# Antibody changes at a strand-and-loop surface of a DUF4258 protein

The antibody Fv covered a patch of strands and loops on a DUF4258 domain-containing protein from Candidatus Gottesmanbacteria. All structures and binding outcomes here were computed, and none was measured.

Target: MMKIRYTKHAALEKLAILEQHNFVVTRRQIREIIFRPDHQEPGKHPFQFIASKQVDERHILRVVYRKDDDIIIVITFYPAEIGRYY

Starting Fv: VH: EVQLLESGGGVVQPGGSLRLSCAASGFTLSKINMNWVRQAPGRGLEWVSAISGGLDYSYYADSVKGRFTISRDNSKNTLYLQMNSLRAEDTAVYYCAKLASASFSRGRLDYEDYWGQGTLVTVSS VL: DIVMTQSPLSLPVTPGEPASISCRSSQSLVDSNGVTRLDWYLQKPGQSPQLLIYLASNRASGVPDRFSGSGSGTDFTLKISRVEAEDVGVYYCMQDFLLPITFGQGTRLEIK

Folding the sequences together gives this model.
Amino acid sequence: MMKIRYTKHAALEKLAILEQHNFVVTRRQIREIIFRPDHQEPGKHPFQFIASKQVDERHILRVVYRKDDDIIIVITFYPAEIGRYY
Amino acid sequence: EVQLLESGGGVVQPGGSLRLSCAASGFTLSKINMNWVRQAPGRGLEWVSAISGGLDYSYYADSVKGRFTISRDNSKNTLYLQMNSLRAEDTAVYYCAKLASASFSRGRLDYEDYWGQGTLVTVSS
Amino acid sequence: DIVMTQSPLSLPVTPGEPASISCRSSQSLVDSNGVTRLDWYLQKPGQSPQLLIYLASNRASGVPDRFSGSGSGTDFTLKISRVEAEDVGVYYCMQDFLLPITFGQGTRLEIK
Repeated sequence: MMKIRYTKHAALEKLAILEQHNFVVTRRQIREIIFRPDHQEPGKHPFQFIASKQVDERHILRVVYRKDDDIIIVITFYPAEIGRYY
Repeated sequence: EVQLLESGGGVVQPGGSLRLSCAASGFTLSKINMNWVRQAPGRGLEWVSAISGGLDYSYYADSVKGRFTISRDNSKNTLYLQMNSLRAEDTAVYYCAKLASASFSRGRLDYEDYWGQGTLVTVSS
Repeated sequence: DIVMTQSPLSLPVTPGEPASISCRSSQSLVDSNGVTRLDWYLQKPGQSPQLLIYLASNRASGVPDRFSGSGSGTDFTLKISRVEAEDVGVYYCMQDFLLPITFGQGTRLEIK
């Protein structure tokens, strides 16, 4: 089973900030986006990827992660409007 | 025990082709970011190519782009480097390697690398 | 491309004395999470390279504590507090912050 780790920014700051603004993002949802994205593209850094999936009628959630062997490291994530990136 | 064994090196004329193989044991190759790194005789290390674990996204140094193709066969747990249009400057020992990256070990994050012994490619007329 | 520049390229050392190797990158290697993407490898005579220091300052498993790494942004140092005969080889810094992955030219450490 692939293990998922979060950076301190992603775990402690990003999840809390988005929940504070009534945009609830769960670790289960992030896992689903990474493994079953609507769209995935490489990031600019080695072995970095951006997985995107629609999460409501107007938004996608984009998850930036680095894949190191059998570990996925979630670097950050952010919502965006449908159509902005693909 | 992790082992990486390169093969397929040899002497070839400019413009020729070779396919290098890297047989892995002790881990599942398809889940690991793998690299080819070369070293010309008496020279330093040069990264050549990489393939991402699980996603099969491939990366190439500009000097080999369009001529070399990295791939793997998951059923054989083997990494390949197809080298076409070889030039004299491609003469080197070629290593397959897992470069330093995070690995989960005994409930915690560790950093590990693995290298094969290298295989010599000589391109000469 | 990020250019990695090492100095010196040749480093003769008397056994028991300290050694210091410099590596400079053409741009910062610090990622958005504050992690420095700089590793050191050692290639002993007749062997494949092996990891020595990862993420600027962390010793790889089995590496003696006489080896230490330090540095910030673009300037990095590998130090050996007391050189031993087994430390002979070529030391490379490497960055994996941006593609292509690049190595320094290598520093050949020799016993004089």

Numbering runs sequentially along each chain, with HC and LC marking the antibody's heavy and light chains. The covered surface included an aromatic, proline-containing stretch, target P42 to F49, and a charged one, target R66 to D70. The starting Fv served as the first lead.

## Mutant 1

HC K31Y/Y59P/F104L came out far behind the start in the prediction. It could not be placed reliably on the target. HC K31 and F104 had made only glancing contact, whereas HC Y59 in CDR-H2 had packed against target F47. Proline probably removed that support and strained the backbone.

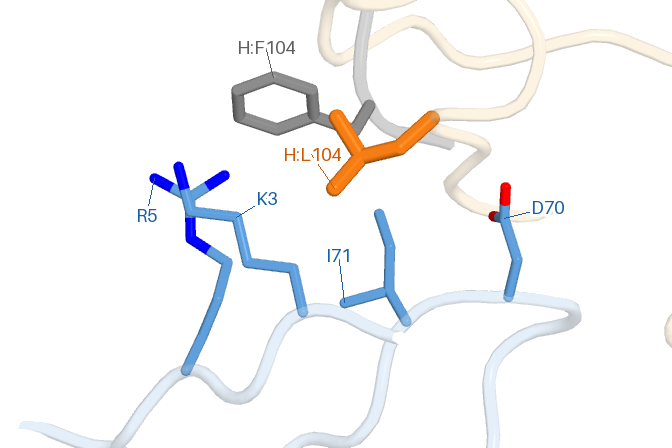
HC F104L near target K3, R5, D70 and I71, with the old side chain gray, the new one orange and target residues blue. The close-ups each come from a single predicted structure, whose polar contacts are dashed; the text counts only contacts that most of the models share.

## Mutant 2

The prediction put HC N33P/G53E with LC R37G behind the current lead. No dependable pose emerged. HC N33 had hydrogen-bonded to the backbone of target K67, which proline cannot do, and glutamate may have crowded the bond from the HC G53 backbone to the same residue. Removing LC R37 from beside the like-charged target R66 evidently did not compensate.

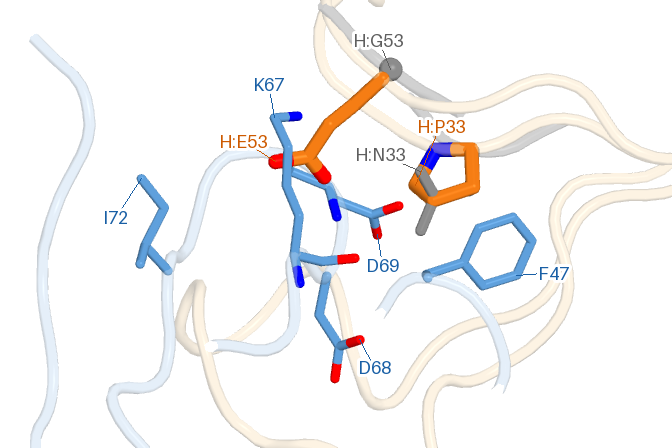
HC N33P/G53E laid onto the earlier pose, near target F47, K67 and D69.

## Mutant 3

HC A50H/Y59Q with LC S32T fell behind in the prediction. Its binding mode was uncertain. LC S32 had only grazed target I75, but both HC positions had packed against target F47, whose ring probably suited the more polar replacements poorly.

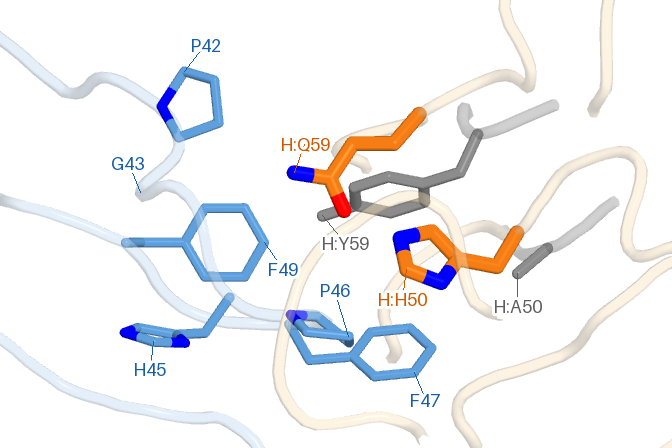
HC A50H/Y59Q around target P46, F47 and F49.

## Mutant 4

HC A50F/G107E with LC L99F finished far behind in the prediction. The model found no convincing placement. HC A50 and LC L99 had rested on target F47 and P46, respectively, where added rings may not have fitted. HC G107 had merely brushed target R5.

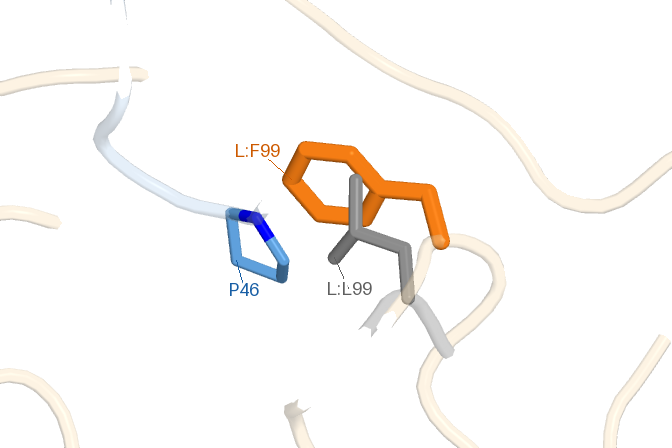
LC L99F beside target P46.

## Mutant 5

With HC S52D/Y111Q and LC F97V, the design came out behind in the prediction. Its pose was unresolved. Aspartate plausibly put an unwelcome charge against target F49, while valine offered less surface where LC F97 had packed on target H45. HC Y111 had scarcely reached target D68.

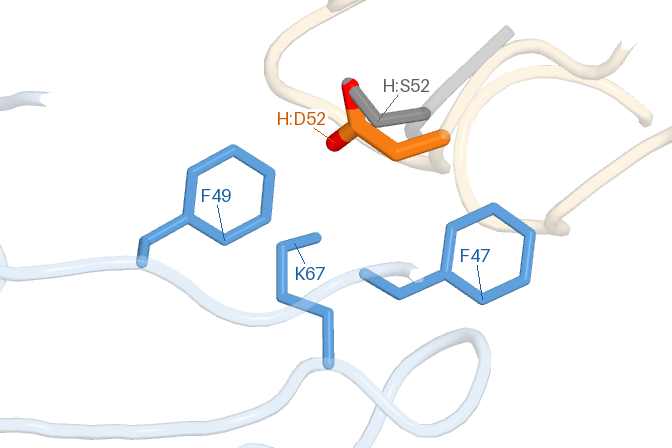
HC S52D near target F47, F49 and K67.

## Mutant 6

HC K31L/I32M/F104I came out ahead in the prediction and became the current lead. In CDR-H1, HC L31 replaced a glancing contact with backbone hydrogen bonds to target K67 and D70, and HC M32 extended its packing from target D69 to D70. In CDR-H3, HC I104 packed against target K3 and I71. Together these apparently outweighed a lost salt bridge between LC D96 and target R66.

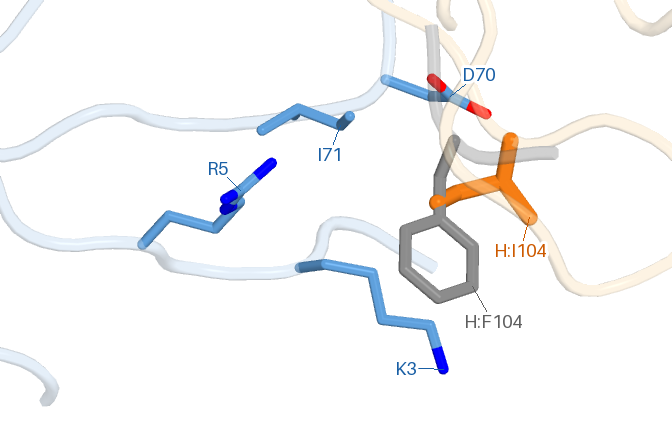
HC F104I among target K3, R5, D70 and I71.

## Mutant 7

HC A102R/L109I with LC N33E moved ahead in the prediction and was carried forward. LC E33 in CDR-L1 kept the packing on target T7 and added a salt bridge to target R66, a plausible source of the gain. HC R102 only skimmed target D68, and HC I109 lost the contact with target I71. The HC S101 hydrogen bond moved from target D69 to D68, while HC L31 lost its bond to target K67.

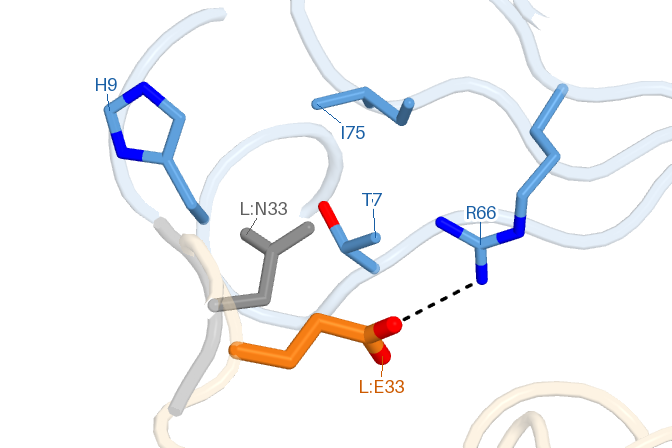
LC N33E near target T7, H9 and R66.

## Mutant 8

The prediction placed HC S52A with LC R37L/L99A ahead, making it the current lead. HC A52 retained the packing on target F47 and F49, probably suiting those rings better without a hydroxyl. LC A99 largely withdrew from target P46, and HC Y59 now packed there. Neither residue at LC 37 made steady contact. HC R102 gained packing on target R66 despite their like charges, while HC S103 lost its bond to that residue.

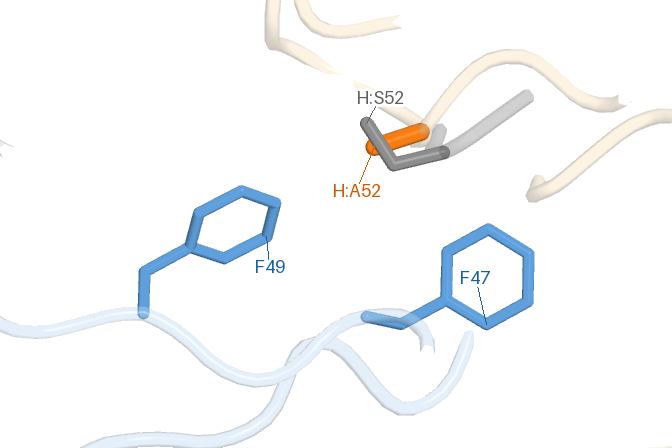
HC S52A against target F47 and F49.

## Mutant 9

HC A52L/Y59I/R108K dropped far behind the current lead in the prediction. No reliable pose was obtained. Leucine may have overfilled the space beside target F47 and F49, and isoleucine could not reproduce the side-chain hydrogen bond from HC Y59 to the target F47 backbone. Lysine conserved the charge with which HC R108 had paired with target D70.

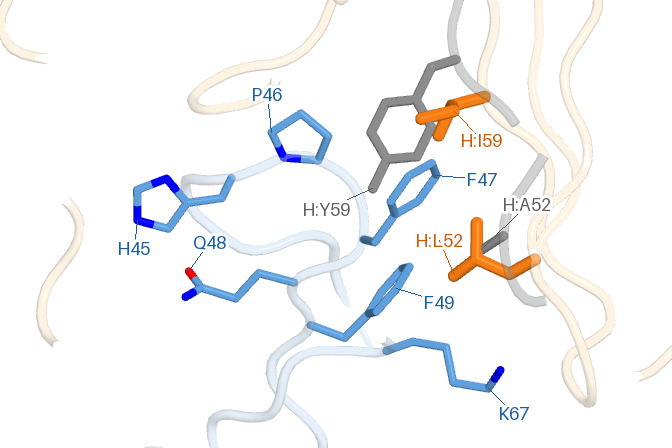
HC A52L/Y59I near target P46, F47 and F49.

## Mutant 10

HC Y59F/R108N with LC F97L also landed far behind in the prediction. HC F59 packed on target F47 and F49 but lost the backbone bond and the contact with target P46. HC N108 gave up the salt bridge to target D70, and HC Y111 lost its hold there too. LC L97 preserved the contacts with target H45, so the HC losses were the likelier cause.

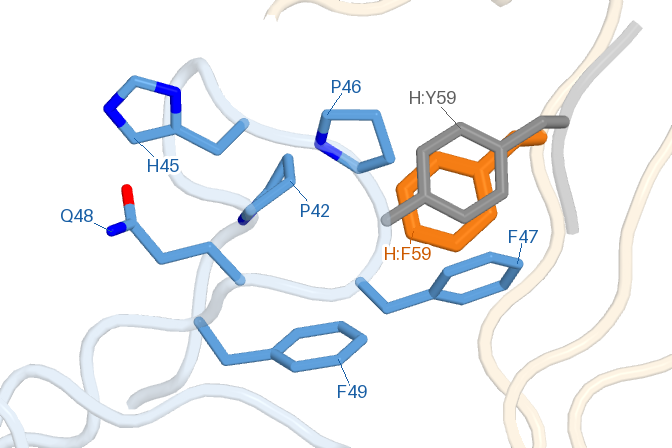
HC Y59F near target P46, F47 and F49.

## Mutant 11

For HC G53T/R102N/R108E, the prediction was far behind the current lead. The pose shifted. HC T53 packed against target K67 instead of hydrogen-bonding to it, and HC N102 lost the backbone bond to target D68. HC E108 paired with target R5 in place of D70, while HC K98 lost its salt bridge to target D69. The new pairing apparently could not offset this weaker engagement of the acidic residues.

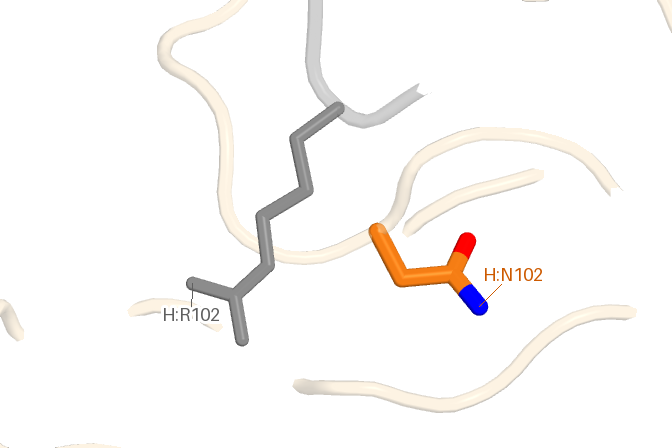
HC R102N with the old binder laid onto the new pose, where no target residue was close enough to draw.

## Mutant 12

HC A50V/Y57I/R106E came out far behind in the prediction. Its placement was uncertain. Valine may have crowded target F47, and isoleucine removed the HC Y57 ring from target P42 and F49. Any benefit of reversing the HC R106 charge beside target R5 was not apparent.

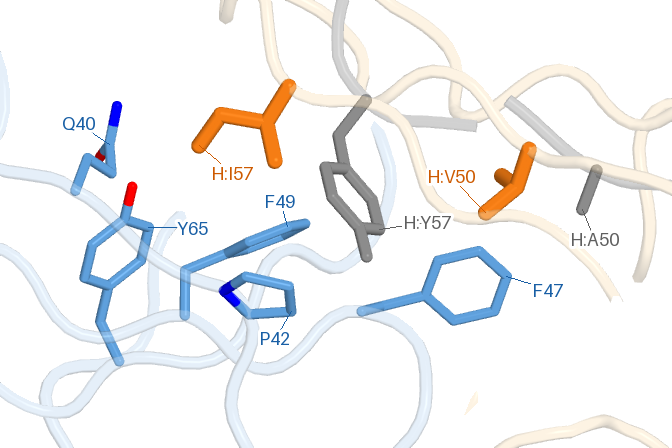
HC A50V/Y57I near target P42, F47 and F49.

## Mutant 13

The prediction left HC Y57R/R102F/R106P far behind. It yielded no trustworthy pose. Arginine replaced the ring lying on target P42 and F49 with a flexible, charged chain. The CDR-H3 changes removed arginines that had packed against target R66 and R5, and proline may have distorted that loop.

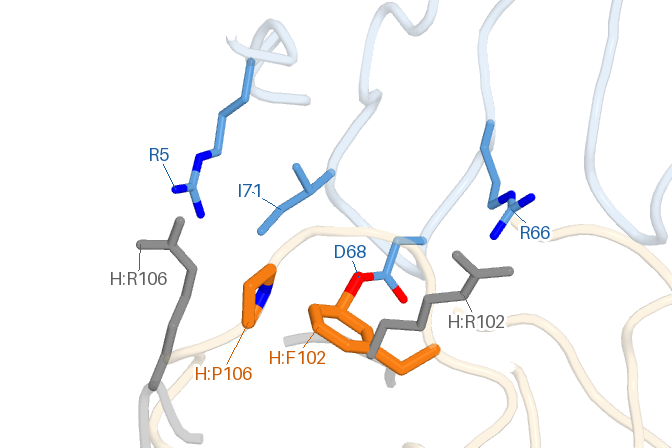
HC R102F/R106P near target R5, R66 and D68.

## Mutant 14

HC A50E/G54H/R106K trailed far behind in the prediction. The complex was not confidently modelled. Burying glutamate against target F47 was the likeliest liability, although histidine also added bulk where HC G54 had grazed target M2. HC K106 kept the positive charge that had lain near target R5.

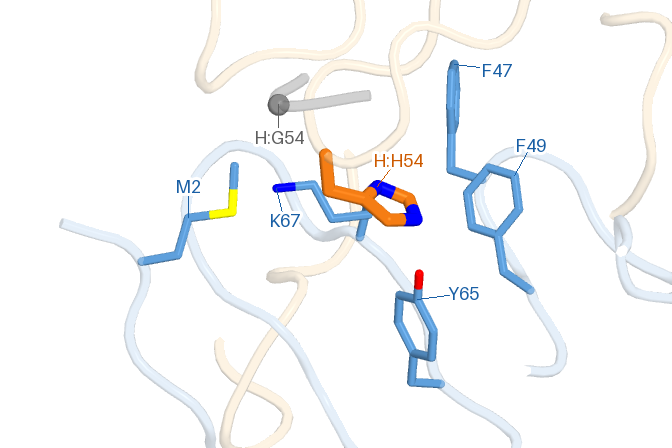
HC G54H laid onto the earlier pose, near target M2, F49 and K67.

## Mutant 15

HC L55F with LC F97S/A99I ended far behind in the prediction. HC F55 kept target F49 and also reached K67. LC S97 retained the backbone bond to target H45 but lost the packing. LC I99 regained target P46 as HC Y59 lost it, suggesting competition for that space. The salt bridge from HC R108 to target D70 also disappeared.

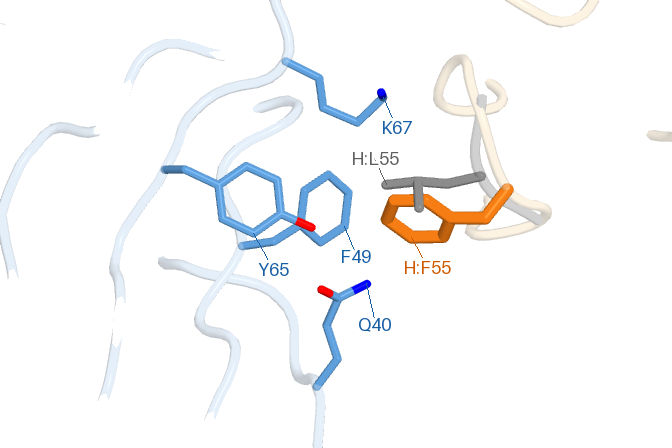
HC L55F near target F49, Y65 and K67.

## The final design and what the target favored

Mutant 8 was the best design overall and came out far ahead of the start in the prediction, with a confidently modelled interface. It carried HC K31L/I32M/S52A/A102R/F104I/L109I and LC N33E/R37L/L99A.

Final Fv: VH: EVQLLESGGGVVQPGGSLRLSCAASGFTLSLMNMNWVRQAPGRGLEWVSAIAGGLDYSYYADSVKGRFTISRDNSKNTLYLQMNSLRAEDTAVYYCAKLASRSISRGRIDYEDYWGQGTLVTVSS VL: DIVMTQSPLSLPVTPGEPASISCRSSQSLVDSEGVTLLDWYLQKPGQSPQLLIYLASNRASGVPDRFSGSGSGTDFTLKISRVEAEDVGVYYCMQDFLAPITFGQGTRLEIK

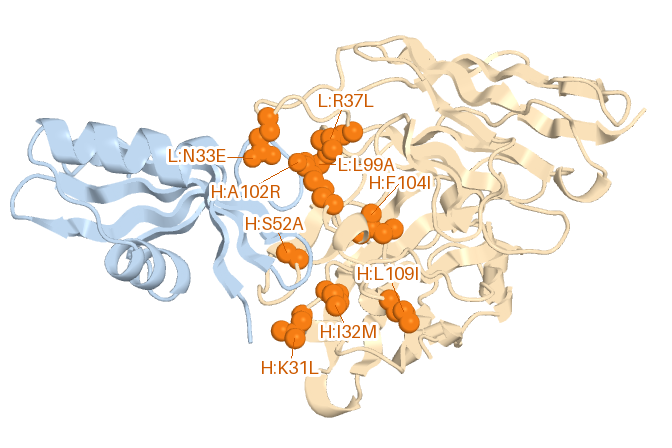
The final complex, with the target pale blue, the binder pale orange and side chains differing from the start as orange spheres.

Because changes were always combined, individual preferences remained inferences. Around target P42 to F49, the predictions favored small residues at HC 50, HC 52 and LC 99, flanked by HC Y57, HC Y59 with its hydroxyl, and LC F97.

At the charged stretch, they favored LC E33 opposite target R66, HC N33 and G53 bonding to target K67, and HC K98 and R108 pairing with target D69 and D70. HC L31 and M32 supported this edge, while HC S101 and S103 hydrogen-bonded to target D68.

The predictions argued against added bulk or negative charge beside target F47 and F49, against replacing either CDR-H2 tyrosine, and against giving up the salt bridges to target D69 and D70.